The target is a nucleotidyl transferase of the AbiEii/AbiGii toxin family, from Chromatiaceae: MRLDDSLNEPVGETDLFALEAGSVIRTDSLVELVAEKLWALLQQEVRNRIRRQDIYDLHYLLSDHPLRDDPPIRARILERLVAKARARDLAVGPDAMGNPEIIRRSRAEYNNLASEIEGDLPDFDAVYGFVEAFYRSLPWEQG

The starting design is a 69-residue minibinder: ELIEYVLYLLKNSPGELKIFVEKEIDSFSPNDILQILLLIQRYYDDYDYEDDETDYIQSMLMRAFRKRQ

Computed backbone of the complex, before any changes:
């Protein structure tokens, strides 16, 4: 039996945003969503964008979810991040969210989210610290 | 189908996408919500695009997803 073909079936098309009629998002779509949002944060300076929604979403999504503490899942998230960076001849590392420009852009307009959510908007520094801790905890090269 | 229609609206009329999502969100399954969120996220990445309408849509979908877990 070859590698699992069901995981390779139209996943590549979904991963490239080119969803075709009948394509089905697999049960690992949550892993992909987390990886894509992390990537968007890291690309804010290069793309000259503000992605405050993604920092909020990552905190909201991960704060009480088993995905946060599952080593195989965390390895898959890192693999997707590395693959996206490699496709663009870029490197990613565990300290990337410590970059002041990424922090500045993530903070920019963060308070505007208060009008878009139910309940209180969590403090930015707490949210960013949580997401950065998760990011740093990914299984970066251990040898 | 749902994902094709969402993509069409995202490309052509984000304001109408917001209205569509507001109206239909209670009918979306958790997988539908994830698929739409992923589609929007990748659209931003691929087209270097940013839009207040889609930010609001993402917020609605994130809340709905968490409630349905």
């Amino acid at each position: 039996m070859r590698l699992d073909d069901s995981l390779n079936e139209p996943v590549g098309e979904t991963d490239l945003f080119a969803l075709e009629a009948g394509s089905v998002i697999r049960t690992d779509s949550l892993v992909e969503l987390v990886a894509e949002k992390l990537w968007a944060l890291l690309q804010q300076e290069v793309r000259n964008r503000i992605r405050r929604q993604d920092i909020y979403d990552l905190h909201y999504l991960l704060s009480d979810h088993p995905l946060r503490d599952d080593p195989p899942i965390r390895a898959r998230i890192l693999e997707r991040l590395v693959a996206k960076a490699r496709a663009r001849d870029l490197a990613v590392g565990p300290d990337a969210m410590g970059n002041p420009e990424i922090i500045r852009r993530s903070r920019a307009e963060y308070n505007n989210l208060a009008s878009e959510i139910e309940g209180d908007l969590p403090d930015f520094d707490a949210v960013y610290g949580f997401v950065e801790a998760f990011y740093r905890s990914l299984p970066w090269e251990q040898g | 189908e749902l994902i094709e229609y969402v993509l069409y609206l995202l490309k052509n009329s984000p304001g109408e996408l917001k209205i569509f999502v507001e109206k239909e969100i209670d009918s979306f399954s958790p997988n539908d919500i994830l698929q739409i969120l992923l589609l929007i996220q990748r659209y931003y990445d691929d087209y270097d695009y940013e839009d207040d309408e889609t930010d609001y849509i993402q917020s609605m979908l994130m809340r709905a997803f968490r409630k349905r877990q």

The site is mostly helical. It combines a hydrophobic surface (target L33, Y60 and L61), acidic groups (target E32, E36, D54, D57 and E116) and basic ones (target K37, R47, R49, R51, K84 and R88). The binder meets it with helices 3 and 4 and the loop between them. Below, residues belong to the binder unless marked as the target's. Every structure and outcome here is a prediction, with no binding measurement behind it.

## Candidate 1: M62F and R63H

Together, M62F and R63H are computed to be unfavorable relative to the start. In helix 4, M62 lies against target D57, Y60 and L61, whereas phenylalanine meets target K37 and D57 in a shifted pose. H63 keeps arginine's hydrogen bond to the target E116 backbone. Leaving the hydrophobic surface may be the cost, though neither change is isolated.

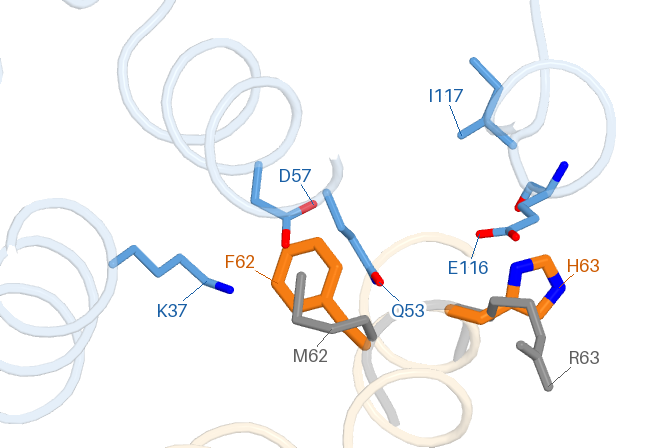
M62F and R63H near target K37, D57 and E116, with old side chains gray, new ones orange and target residues blue. In every panel, a dashed line is a polar contact in that particular model; the text goes by what most predictions agree on, which may be fewer bonds.

## Candidate 2: S59Y and M62Y

With S59Y and M62Y, the design is less likely to bind, by the model. S59 hydrogen-bonds to target Q53 and E116; tyrosine instead reaches target I117 and E118. Y62 keeps methionine's partners and adds target L33 and K37, but the binder moves and Q41 loses its hydrogen bond to target D54. The rings may be too bulky here.

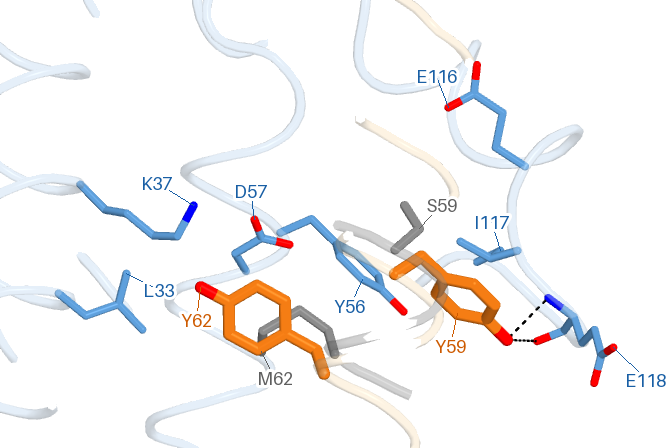
S59Y and M62Y with target L33, K37, D57, I117 and E118.

## Candidate 3: Y47R and R63Q

Y47R and R63Q leave predicted binding about the same. Position 47, previously without a stable partner, makes backbone hydrogen bonds to target R47 and R49. Position 63 moves its hydrogen bond from the backbone of target E116 to that of target E118. D45 loses target W39 and K84, so gains and losses may cancel. Neither change is kept.

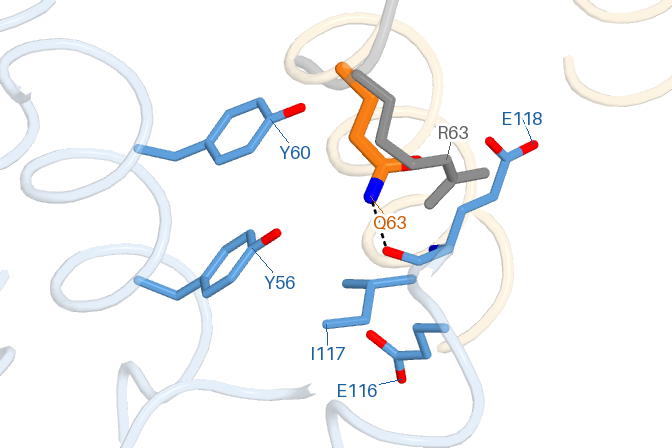
R63Q beside target Y60, E116, I117 and E118.

## Candidate 4: E4Y and M62W

The model finds binding less likely with E4Y and M62W. Position 4, in helix 1, has no lasting target contact either way. W62 hydrogen-bonds to target D57 and reaches target L33 and K37, but leaves target Y60 as the pose shifts. Each aromatic tried at 62 accompanies a displaced binder, suggesting that flexible methionine fits more easily.

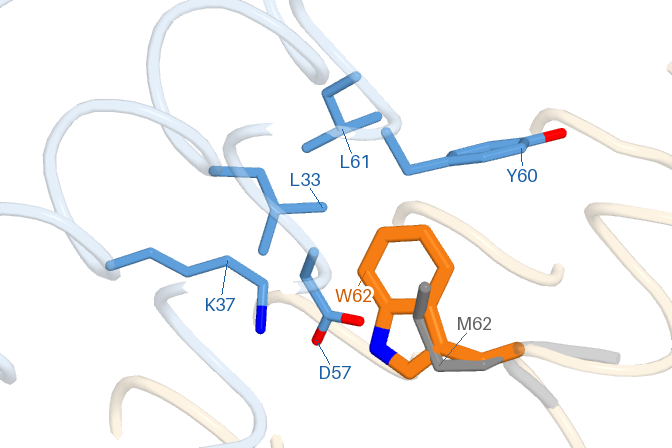
M62W among target L33, K37, D57, Y60 and L61.

## Candidate 5: L39H

L39H is computed to be roughly neutral, and the start remains the current lead. Neither side chain at this helix 3 position steadily engages the target, which may explain the tolerance, although D45 loses several polar links and R63 gains a salt bridge to target E118.

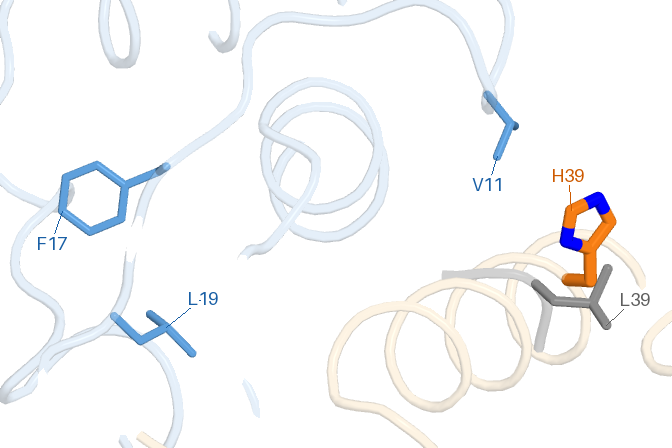
L39H with target V11, F17 and L19.

## Candidate 6: F65K

On its own, F65K is computed to be unfavorable. Both residues reach from helix 4 to target L61, so the partner alone explains little. A charged lysine probably covers that hydrophobic surface less well than a phenyl ring.

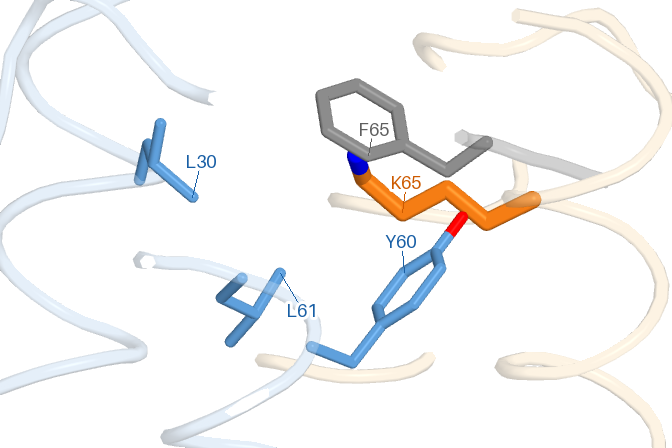
F65K near target L30, Y60 and L61.

## Candidate 7: I3L and Q35W

Pairing I3L with Q35W makes binding less likely, by the model. Both positions, previously unengaged, now touch target L19, and W35 also meets target S29. The binder shifts, and D45 loses target W39, K84 and R88. The added hydrophobic contact apparently fails to repay that rearrangement.

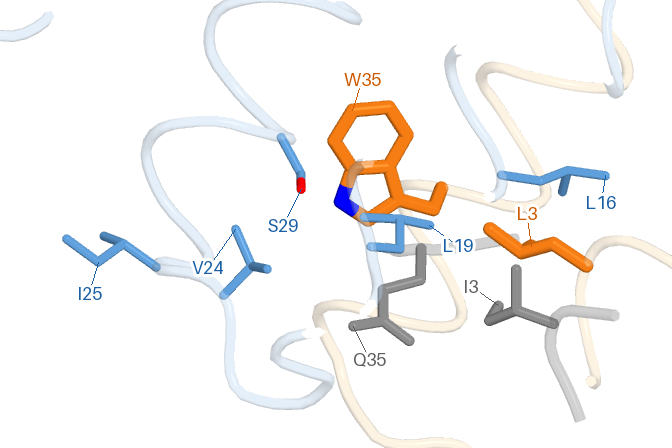
I3L and Q35W with target L16, L19 and S29.

## Candidate 8: Q41K

Q41K is computed to be favorable and becomes the current lead. In helix 3, glutamine hydrogen-bonds to target K37 and D54. Lysine stays against target E36 and forms a salt bridge with target D54, a charge pairing that plausibly outweighs repulsion from nearby target R51. As the pose adjusts, loop residues D48 and E50 gain salt bridges to target R88 and R47, respectively.

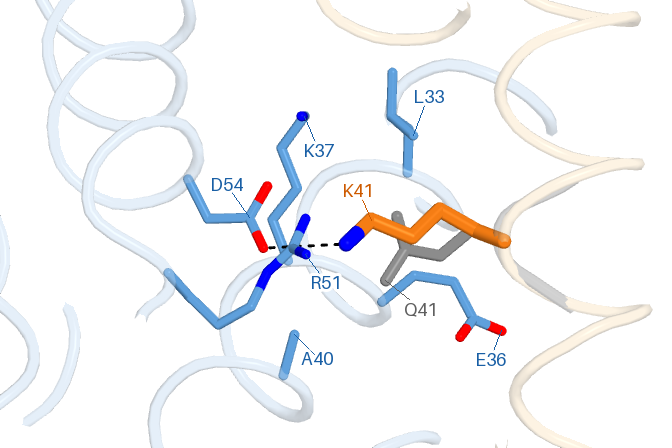
Q41K among target E36, K37, R51 and D54.

## Candidate 9: E1G and D45N

Adding E1G and D45N makes the design more likely to bind, by the model, and both carry forward. Position 1 has no steady partner before or after. D45 forms salt bridges with target R47, K84 and R88, but sits close to the like charge of target E36. Neutral asparagine hydrogen-bonds to target E36 and R47, rests against target W39, and bonds through its backbone to target R47 and R88. Replacing repulsion with hydrogen bonding is the likely benefit, though D45N is not tested alone.

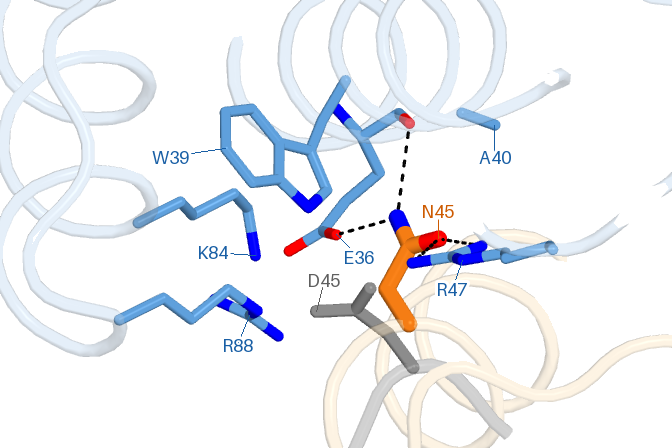
D45N surrounded by target E36, W39, R47, K84 and R88.

## Candidate 10: Q35E and L37W

Against the current lead, Q35E with L37W is computed to be unfavorable. E35 turns a glancing contact with target S29 into a hydrogen bond. W37 extends beyond leucine's partner, target L33, to target E36 and K37. The pose moves and the salt bridge from K41 to target D54 breaks, suggesting that tryptophan crowds the lysine.

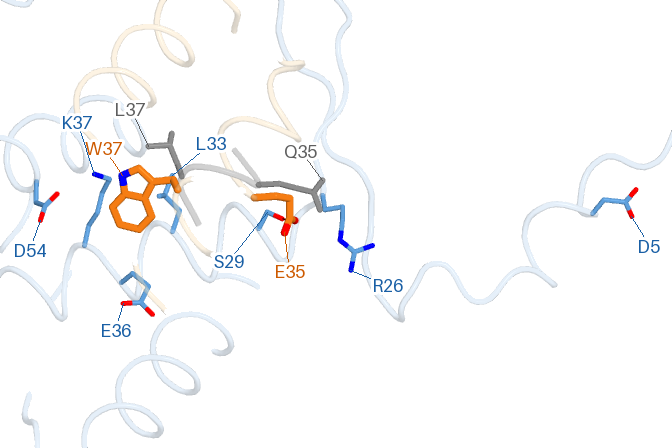
Q35E and L37W with target S29, L33, E36, K37 and D54.

## Candidate 11: Y49M and R66K

Y49M and R66K lower the modelled likelihood of binding. Loop position 49 gives up a faint contact with target R47. R66 lies along target Y56 and Y60 and pairs with target D57, while lysine retains only target Y60. Arginine's broad, flat charged group may suit this spot better, but the loop's salt bridges also rearrange as the binder shifts.

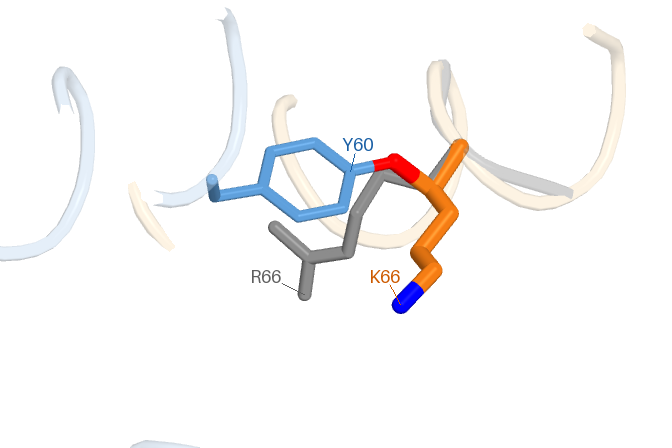
R66K beside target Y60.

## Candidate 12: L37F and L38V

The helix 3 changes L37F and L38V are computed to be unfavorable. F37 keeps target L33 and adds target K37; V38 keeps target E32 and adds target S29 and L33. These gains do not explain the outcome: touching more residues need not mean fitting better.

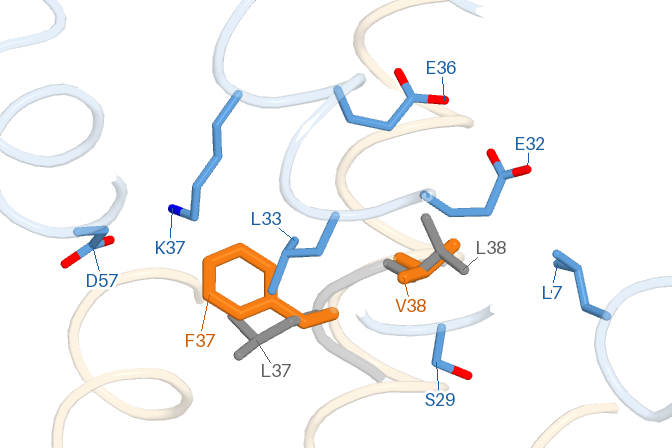
L37F and L38V with target S29, E32, L33 and K37.

## Candidate 13: D51A

With D51A alone, the design is far less likely to bind, by the model. A backbone hydrogen bond to target R49 dwindles to a light touch, and D48 and E50 lose salt bridges to target R88 and R47. Since alanine has the same backbone atoms, the aspartate side chain probably helps hold the loop in shape.

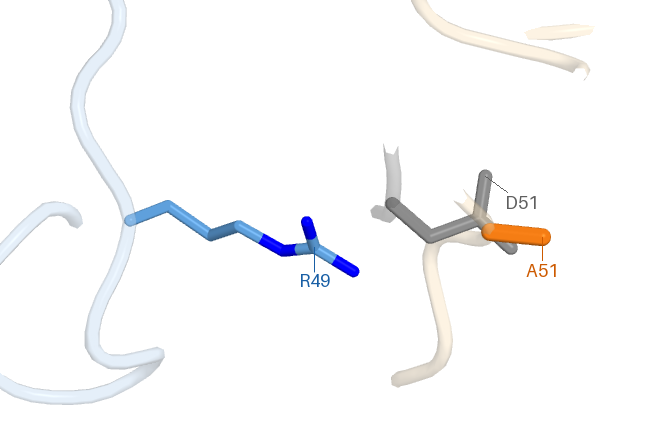
D51A next to target R49.

## Candidate 14: Y44F and N45R

Y44F plus N45R is computed to be strongly unfavorable. Position 44 loses only a marginal contact with target R47. R45 gains a salt bridge to target E36, but forfeits asparagine's hydrogen bonds and brings positive charge near target K84 and R88. With both charges surrounding position 45, a charged side chain of either sign seems to meet repulsion.

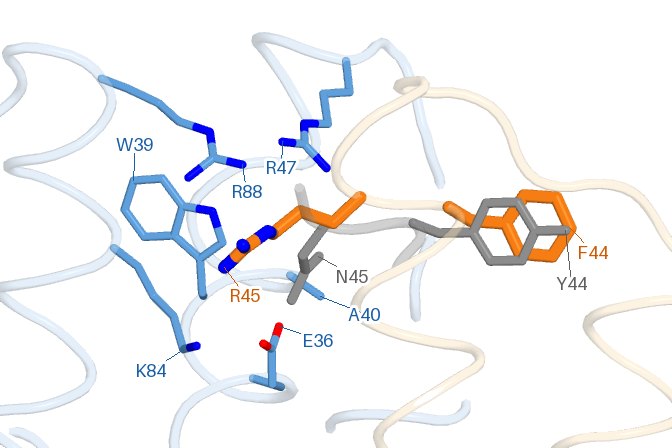
Y44F and N45R near target E36, R47, K84 and R88.

## Candidate 15: Q35Y and N45L

Binding becomes much less likely, by the model, with Q35Y and N45L. Y35, like glutamine, only grazes the target. L45 keeps the backbone bonds to target R47 and R88, but loses the side-chain hydrogen bonds and the contact with target W39. Leucine is neutral and close to asparagine in size, so polarity appears to matter too.

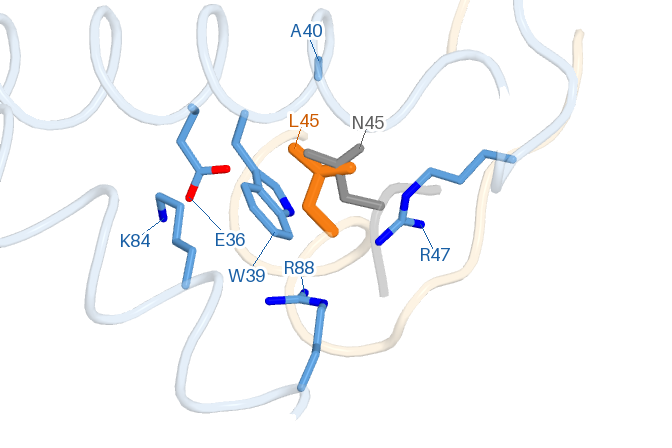
N45L among target E36, W39, R47 and R88.

## Candidate 16: Y49V and R63K

Y49V and R63K are computed to be favorable, and both join the current lead. V49 drops tyrosine's slight contact with target R47. K63 merely brushes target E116, where arginine hydrogen-bonds to the backbone. These contacts do not account for the gain, and neither change can be credited separately.

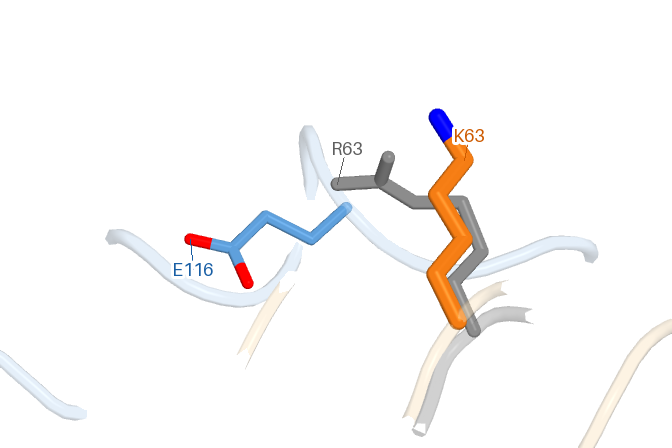
R63K beside target E116.

## The resulting design

The best design overall carries E1G, Q41K, D45N, Y49V and R63K: GLIEYVLYLLKNSPGELKIFVEKEIDSFSPNDILQILLLIKRYYNDYDVEDDETDYIQSMLMKAFRKRQ

By the model, it is far more likely to bind than the start, and its interface is predicted with confidence.

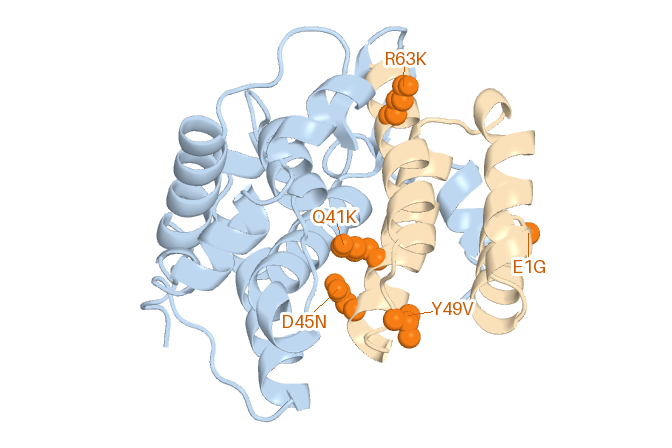
The final complex, with the target pale blue, the binder pale orange and side chains that differ from the start as orange spheres.

On helix 3, the predictions favor leucines at 37 and 38, against target L33 and E32, and positive charges at 41 and 42: lysine for target D54, arginine for target E32 and E36. At 45 they favor a compact, neutral hydrogen-bonding side chain, with asparagine preferred to aspartate, arginine or leucine, though always in paired changes. N31 and L34 also meet the target around I25, but are never varied.

In and around the loop, the modelled interface relies on acids. D46, D48, E50, D52 and D55 pair with the target's basic residues, and D51 is worth preserving even without a salt bridge of its own. On helix 4, the predictions favor flexible methionine at 62, hydrophobic phenylalanine at 65, and arginine at 66 for target Y56, D57 and Y60.

They argue against bulky aromatics at 35, 37, 59 and 62, lysine at 65, and changes that disturb the acidic loop or pull K41 away from target D54.